Scientist: The surface this nanobody is meant to cover lies on a HigA family addiction module antidote protein. What does it offer a binder?

The target sequence is: MKQATRKPTTVGDILLYEYLEPLELKINELAEILHVHRNTVSALVNNNRKLTMDMAYRLAKAFDTSVDFWINLQTAVDLWEVENDMRVQEELSRINTAEKFISQRNLNKKAA

The starting nanobody is: QVQLQESGGGLVQPGGSLRLSCAASGFDIIYFYMSWVRQAPGEGREWVSTISPGENTTYYADSVKGRFTIARDNVKNTLYLLMDSLKSDDTAVYYCARTLFGYRLILYWGQGTQVTVSS

A model of the two together, with the target as the first chain:
Amino acid sequence: MKQATRKPTTVGDILLYEYLEPLELKINELAEILHVHRNTVSALVNNNRKLTMDMAYRLAKAFDTSVDFWINLQTAVDLWEVENDMRVQEELSRINTAEKFISQRNLNKKAA
Amino acid sequence: QVQLQESGGGLVQPGGSLRLSCAASGFDIIYFYMSWVRQAPGEGREWVSTISPGENTTYYADSVKGRFTIARDNVKNTLYLLMDSLKSDDTAVYYCARTLFGYRLILYWGQGTQVTVSS
Repeated sequence: MKQATRKPTTVGDILLYEYLEPLELKINELAEILHVHRNTVSALVNNNRKLTMDMAYRLAKAFDTSVDFWINLQTAVDLWEVENDMRVQEELSRINTAEKFISQRNLNKKAA
Repeated sequence: QVQLQESGGGLVQPGGSLRLSCAASGFDIIYFYMSWVRQAPGEGREWVSTISPGENTTYYADSVKGRFTIARDNVKNTLYLLMDSLKSDDTAVYYCARTLFGYRLILYWGQGTQVTVSS
């Protein structure tokens, strides 16, 4: 699937600007709600840490959303990052299909 | 800046149909719960319909089930409400909204579009 050319909004930005600020909810208050350390929330809000499955479930519970809502936000960012990282794209271009590998392996077995 | 702009309202006879549009800017509607709410003169706001992010699960108030359809076009970043079999009770200003906790918290909403059903 081809991603958009512009970076999607991050989980951290959604959490800060679309949840915390409109609700006037502080980072330490959200950490209390989620039963996690303040640093865990701060790192997510500041885009210093990616969303984990554990945090996706906690956020879904706290904000009465589906878990998929949070996972899909992070997935969109992750897909965009891979598609726009030239070093990763070059490395991926060196990967041949498993079919090609198997065909060569089977030819080598017959020659032996 | 988040903006929602409704259009497509108007005067229609009972039994008629309308398609409301809501052009969104400043955010991608695919990532959020989007709702239609309406307000008749002298009445409180009434929730009409909601569509979930990503899953495209739709919800309708009992008063509109089977007659109204919520949809979105993620390419055009536009929310729709297709209204069929309109009745006089459907007369209201219709608002497009981005909502949280179902429809109980309206984070952003537009200026509304007037729908009038009369003979």

Colleague: Its helices present hydrophobic and aromatic residues, including Ile14, Tyr19, Pro22, Leu23, Phe63, Phe69 and Leu73, along with acidic Glu18. Its loops add polar Thr9, Asp64, Thr65 and Ser66. Numbering is sequential along each chain, with no antibody scheme. Every structure and binding effect here is computed, not measured.

Scientist: Call the best design so far the reference. What do Phe32Leu in CDR1 and Leu100Ser in CDR3 do to the starting nanobody?

Colleague: The start has no reliable placement on the target, so its contacts are unknown. Predicted binding is essentially unchanged. The mutant's placement is also uncertain, and the edits could be neutral or could cancel.

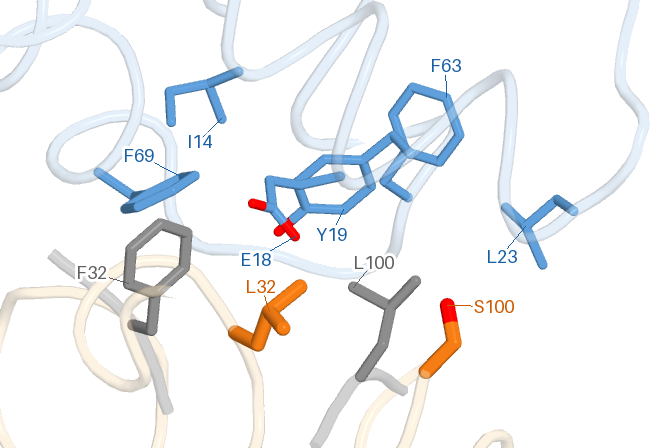
Phe32Leu and Leu100Ser are shown with target Glu18, Tyr19, Leu23 and Phe63, with old side chains gray, new ones orange and target residues blue. Here and below, any dashes link polar atoms that lie close in one sampled model; only those that persist from model to model count as bonds in the text.

Scientist: What about Leu100Ala alone?

Colleague: Predicted binding is reduced. Alanine removes most of a hydrophobic side chain, but there are no dependable contacts to explain the loss.

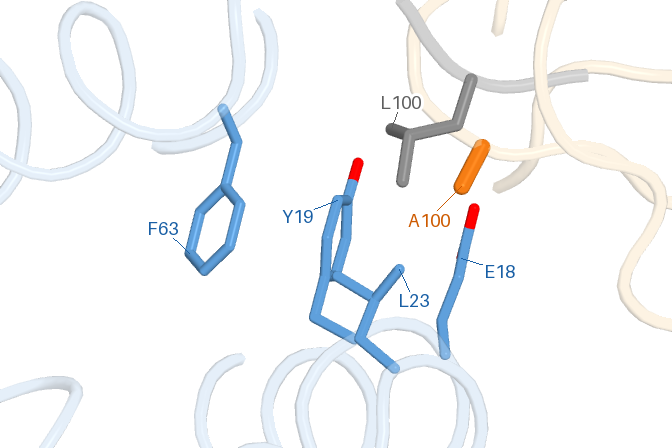
Leu100Ala is shown with target Glu18, Tyr19, Leu23 and Phe63.

Scientist: And Arg104Phe with Leu105Val, further along CDR3?

Colleague: This pair reduces predicted binding. A positive charge gives way to a ring and its neighbor shrinks, and either could be responsible.

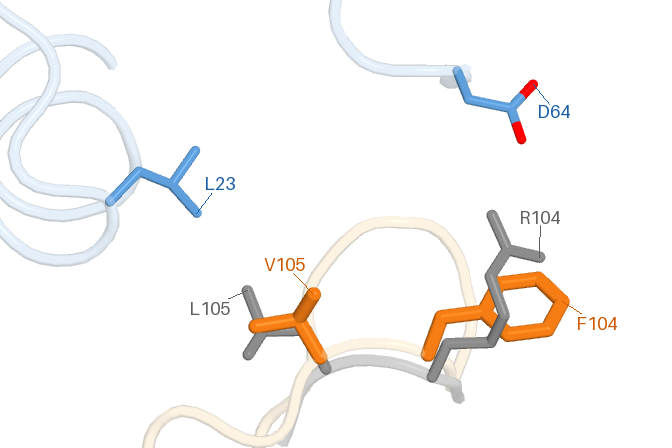
Arg104Phe and Leu105Val appear with target Leu23 and Asp64.

Scientist: How do Arg98Gly and Leu107Phe fare, at opposite ends of CDR3?

Colleague: Predicted binding is reduced. Glycine removes a charge and may loosen the loop while phenylalanine adds bulk, but the pose is too uncertain to settle the cause.

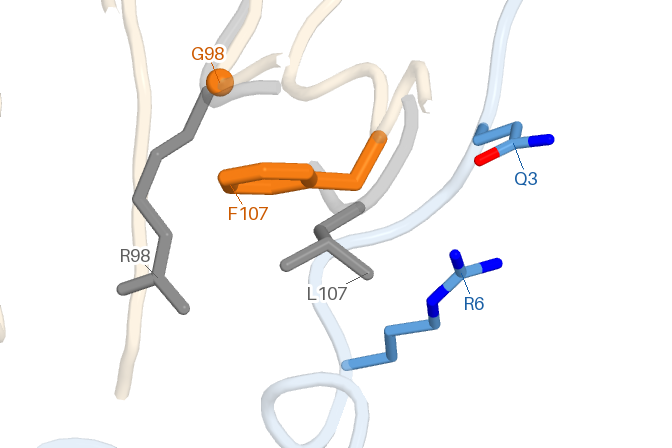
Arg98Gly and Leu107Phe appear with target Gln3 and Arg6, with the old binder laid onto the new pose.

Scientist: Suppose the pair is Arg98Tyr and Leu105Val.

Colleague: That mutant has reduced predicted binding. It also gives up the charge of Arg98, though the valine's effect cannot be separated out.

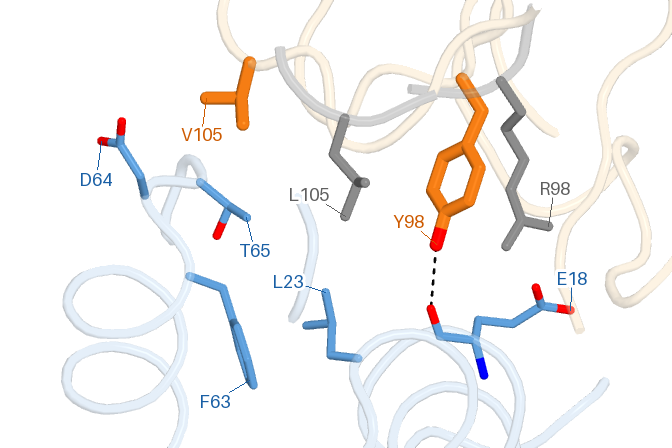
Arg98Tyr and Leu105Val are drawn with target Glu18, Leu23, Phe63 and Asp64.

Scientist: What happens with Tyr31Trp in CDR1 plus Arg98Asn?

Colleague: Predicted binding is reduced, so the start remains the reference. Three different replacements of Arg98 accompany losses, which suggests the arginine matters, although each comes with a second edit.

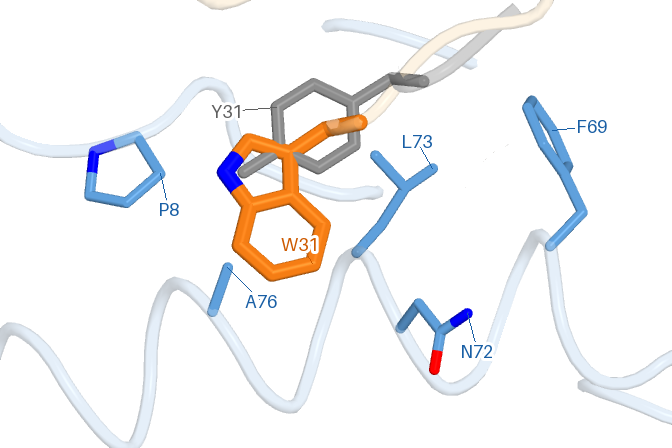
Tyr31Trp is drawn with target Pro8, Phe69, Asn72 and Leu73.

Scientist: And Phe32Leu by itself?

Colleague: Predicted binding is improved, and this mutant becomes the reference. It has a credible pose, with Leu32 resting against target Glu18. A smaller aliphatic side chain probably fits beside that helix more easily than a ring. The result also implies that Leu100Ser offsets this gain in the earlier pair.

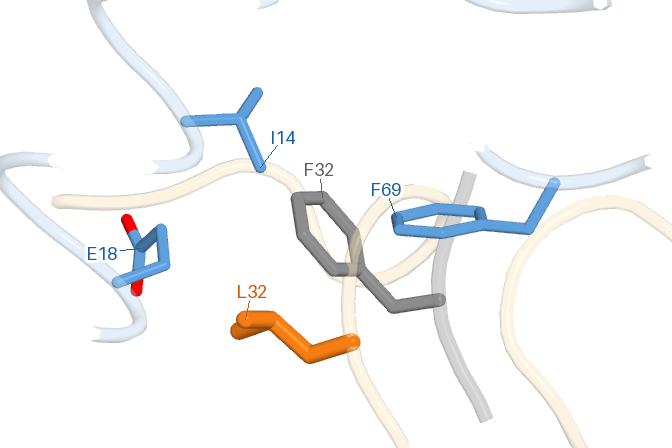
Phe32Leu is shown with target Ile14, Glu18 and Phe69.

Scientist: From there, what do Leu32Asn and Tyr33Glu do?

Colleague: Leu32 has that Glu18 contact, while Tyr33 only grazes target Asp64 and Thr65. Predicted binding stays about the same, and the reference stands. Asn32 hydrogen bonds to target Glu18, and Glu33 makes no lasting contact. The hydrogen bond may substitute for the packing, and the tyrosine has little contact to lose.

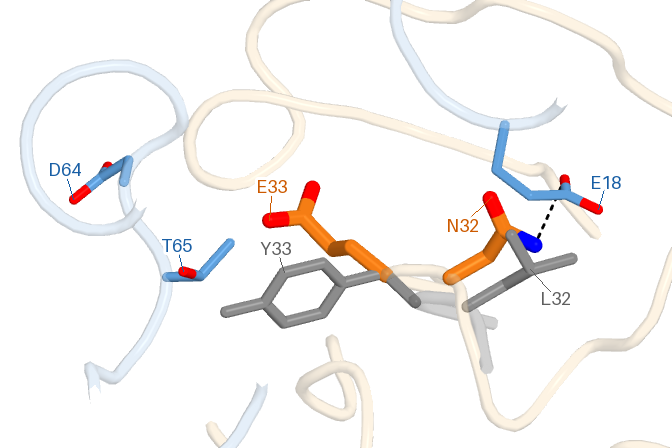
Leu32Asn and Tyr33Glu are shown with target Glu18, Asp64 and Thr65.

Scientist: What about Leu107Val?

Colleague: Leu107 lies against target Pro22. The edit leaves predicted binding effectively unchanged and is not kept. Valine still reaches the proline, so a shorter hydrophobic side chain seems sufficient.

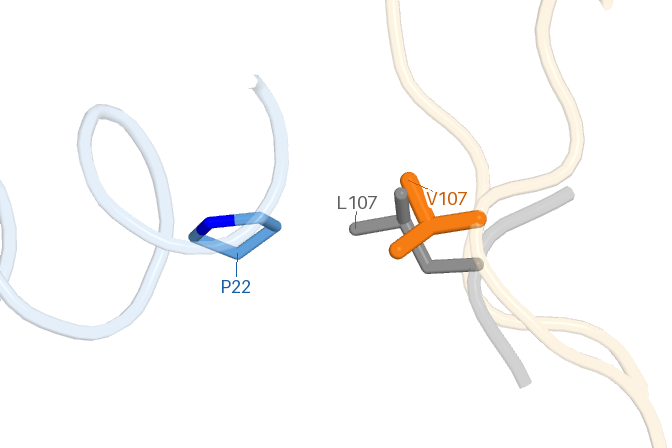
Leu107Val appears with target Pro22.

Scientist: And Leu107Gly, at that same contact?

Colleague: Predicted binding is sharply reduced, and the placement becomes unreliable. Unlike valine, glycine has no side chain to offer target Pro22, and its flexibility may also unsettle the base of CDR3.

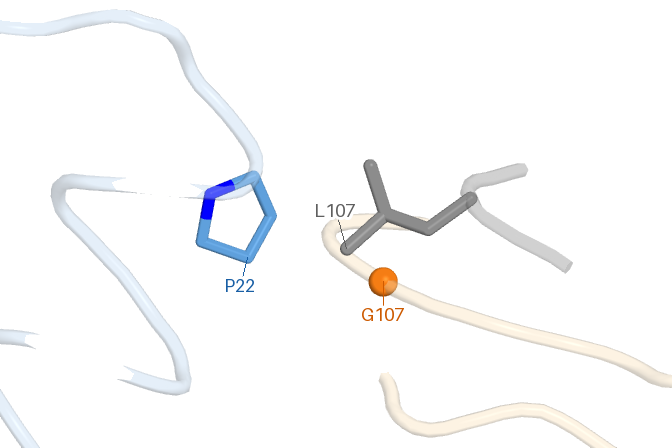
Leu107Gly appears with target Pro22.

Scientist: How does Leu100Trp compare with the reference?

Colleague: Leu100 nestles against target Tyr19 and Leu23. With tryptophan, predicted binding is reduced. No clear pose emerges, but the double ring is plausibly too large for that space.

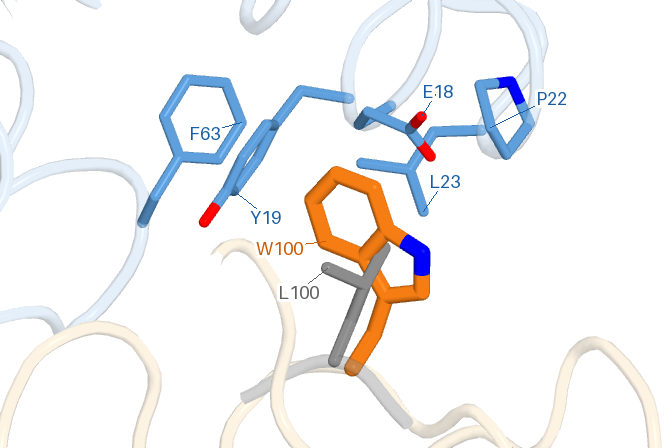
Leu100Trp is drawn with target Tyr19, Pro22, Leu23 and Phe63.

Scientist: What comes of Glu55Asn in CDR2 with Phe101Glu in CDR3?

Colleague: Glu55 sits near target Asp68, another negative charge, and Phe101 presses against target Leu23 and Phe63. Predicted binding is greatly reduced, leaving no trustworthy pose. Putting a carboxylate on that hydrophobic patch probably outweighs any relief from repulsion, though neither edit is isolated.

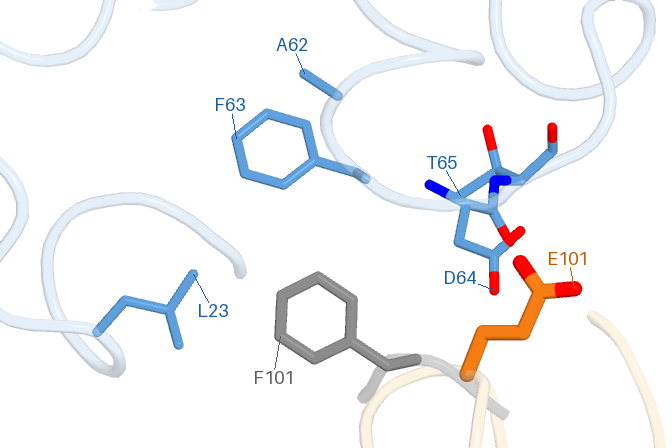
Phe101Glu is overlaid on the reference pose with target Leu23, Ala62, Phe63 and Asp64.

Scientist: And Leu32Pro with Arg98Leu?

Colleague: Both old residues engage target Glu18. Leu32 packs against it, while Arg98 forms a salt bridge to its side chain and a hydrogen bond to its backbone. The pair strongly reduces predicted binding, and the mutant cannot be placed reliably. Leucine can make neither polar interaction, and proline may distort CDR1, so both could contribute.

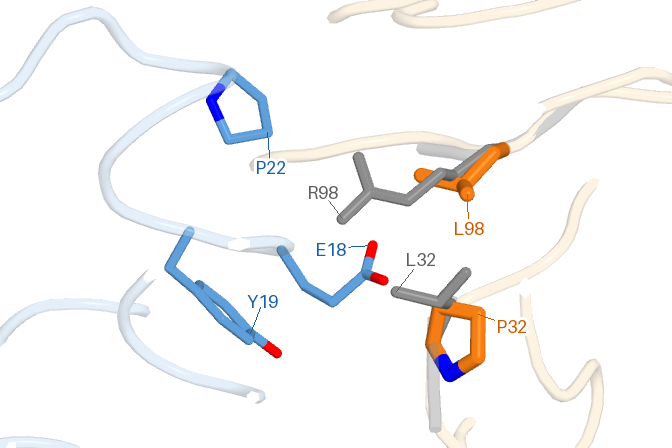
Leu32Pro and Arg98Leu are overlaid on the reference pose with target Glu18, Tyr19 and Pro22.

Scientist: What about Tyr31Arg and Leu32His?

Colleague: Tyr31 lies across target Thr9, Ile14 and Leu73, with Leu32 on target Glu18. Predicted binding is greatly reduced. The new contacts are uncertain, but a charged arginine seems poorly suited to that largely nonpolar patch, and histidine returns a ring to position 32.

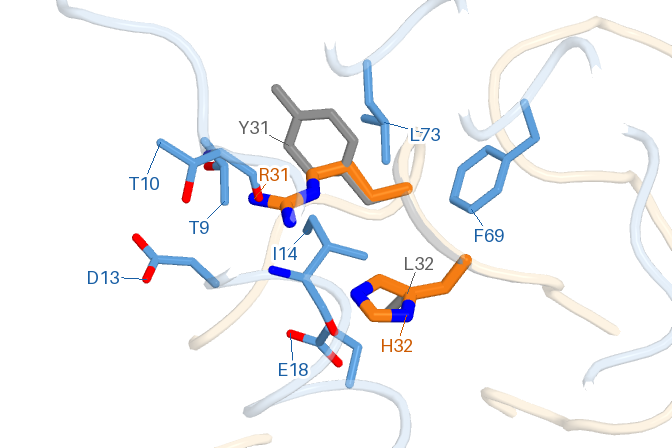
Tyr31Arg and Leu32His are overlaid on the reference pose with target Thr9, Ile14, Glu18 and Leu73.

Scientist: How do Tyr33Arg and Phe101Val fare?

Colleague: Tyr33 skims target Asp64 and Thr65, and Phe101 covers target Leu23 and Phe63. Here predicted binding is reduced, with no settled pose. Valine may be too short to replace the ring, and any attraction between the arginine and target Asp64 brings no net benefit.

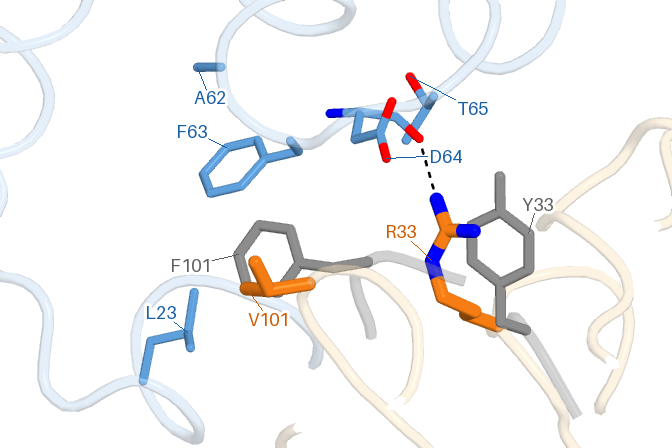
Tyr33Arg and Phe101Val are shown with target Leu23, Phe63, Asp64 and Thr65.

Scientist: And Tyr33Phe with Leu100Ala?

Colleague: Tyr33 has that light touch on the target loop, and Leu100 meets target Tyr19 and Leu23. Together the edits improve predicted binding, and both enter the reference. Phe33 now packs against target Asp64 and Thr65, Ala100 only brushes target Leu23, and binder Leu107 leaves target Pro22. Dropping the hydroxyl may let the ring settle closer as CDR3 shifts. Leu100Ala alone is unfavorable in the starting nanobody, but that background differs, so the credit belongs to the pair.

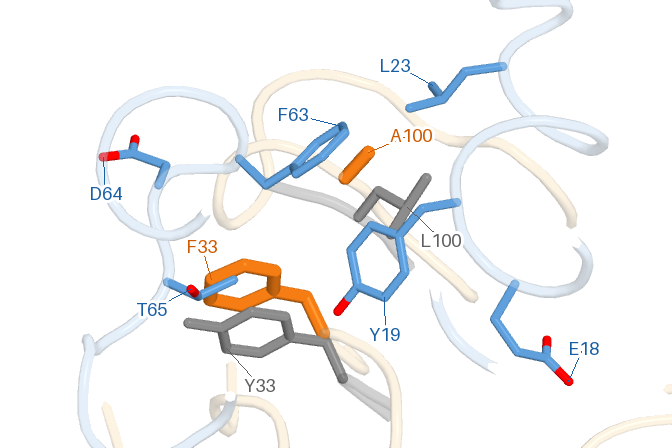
Tyr33Phe and Leu100Ala are shown with target Tyr19, Leu23, Asp64 and Thr65.

Scientist: What does Leu32Tyr do to this reference?

Colleague: Leu32 now touches target Glu18 and Tyr19. Predicted binding is sharply reduced, and the pose becomes doubtful. Crowding by the ring is a likely cause, consistent with leucine outperforming phenylalanine here.

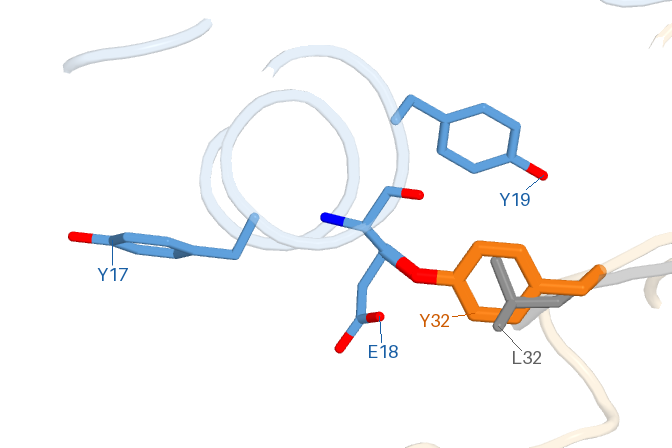
Leu32Tyr appears with target Tyr17, Glu18 and Tyr19.

Scientist: And Phe101Tyr?

Colleague: Phe101 still rests on target Leu23 and Phe63. Adding one hydroxyl greatly reduces predicted binding. There is no reliable pose to inspect, but the hydroxyl may clash or be buried without a hydrogen bond partner.

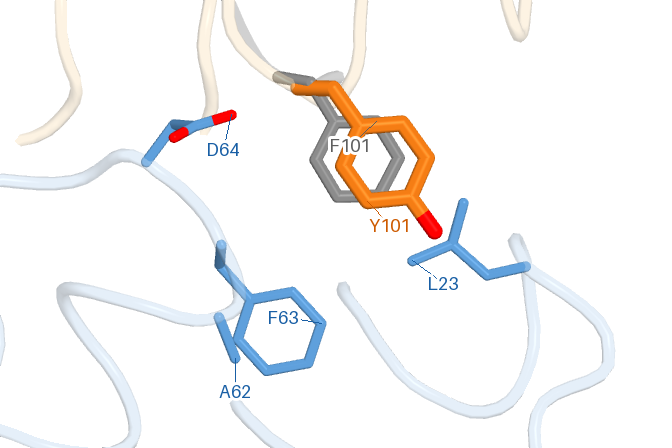
Phe101Tyr appears with target Leu23, Ala62, Phe63 and Asp64.

Scientist: What about Leu32Ile with Glu55Asp?

Colleague: Leu32 contacts target Glu18 and Tyr19, while Glu55 hydrogen bonds to target Asn72 but lies near the like charge of target Asp68. Predicted binding is improved, and both edits are kept. Ile32 sits against target Tyr19, and Asp55 just reaches target Ser66. The shorter acid may ease repulsion at the price of a hydrogen bond, or isoleucine may fit better; their shares are unresolved.

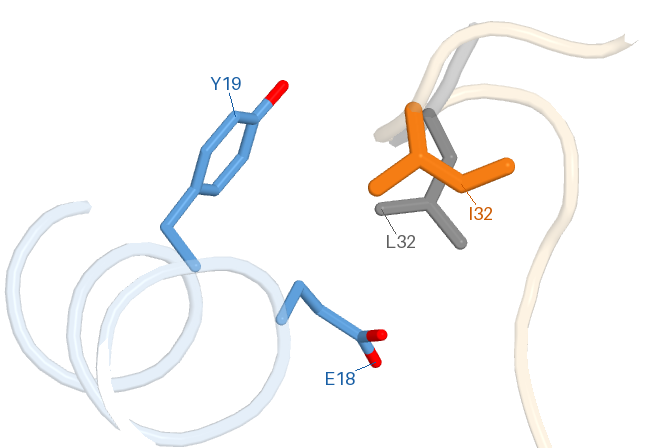
Leu32Ile is drawn with target Glu18 and Tyr19.

Scientist: Which design ranks highest overall?

Colleague: That one, which differs from the start by Phe32Ile, Tyr33Phe, Glu55Asp and Leu100Ala. Its predicted binding is greatly improved over the start, with moderate confidence in the modelled interface.

Its sequence is: QVQLQESGGGLVQPGGSLRLSCAASGFDIIYIFMSWVRQAPGEGREWVSTISPGDNTTYYADSVKGRFTIARDNVKNTLYLLMDSLKSDDTAVYYCARTAFGYRLILYWGQGTQVTVSS

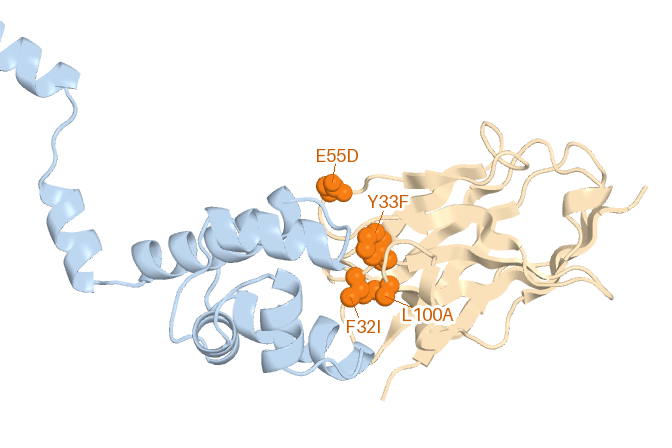
The whole complex shows the target in pale blue and the binder in pale orange, with side chains that differ from the start as orange spheres.

Scientist: So what does this target want from a binder?

Colleague: The predictions favor hydrophobic packing supported by arginines. In CDR1, Tyr31 covers target Ile14, Glu18, Phe69 and Leu73 and makes a backbone hydrogen bond to target Tyr19. Position 32 does best with a medium aliphatic side chain, and Phe33 lies on target Asp64 and Thr65. Pro53 in CDR2 meets target Thr65 and Phe69. In CDR3, Phe101 offers a nonpolar ring to target Leu23 and Phe63, while Arg98 and Arg104 form salt bridges with target Glu18 and Asp64, respectively. Asp55 and Ala100 in the binder are favored only as members of pairs.

On the binder, the predictions argue against aromatic rings at 32, tryptophan at 100, a hydroxyl on the ring at 101 and glycine at 107. Less directly, through paired edits, they also discourage replacing Tyr31 or either arginine, or making position 101 small or charged.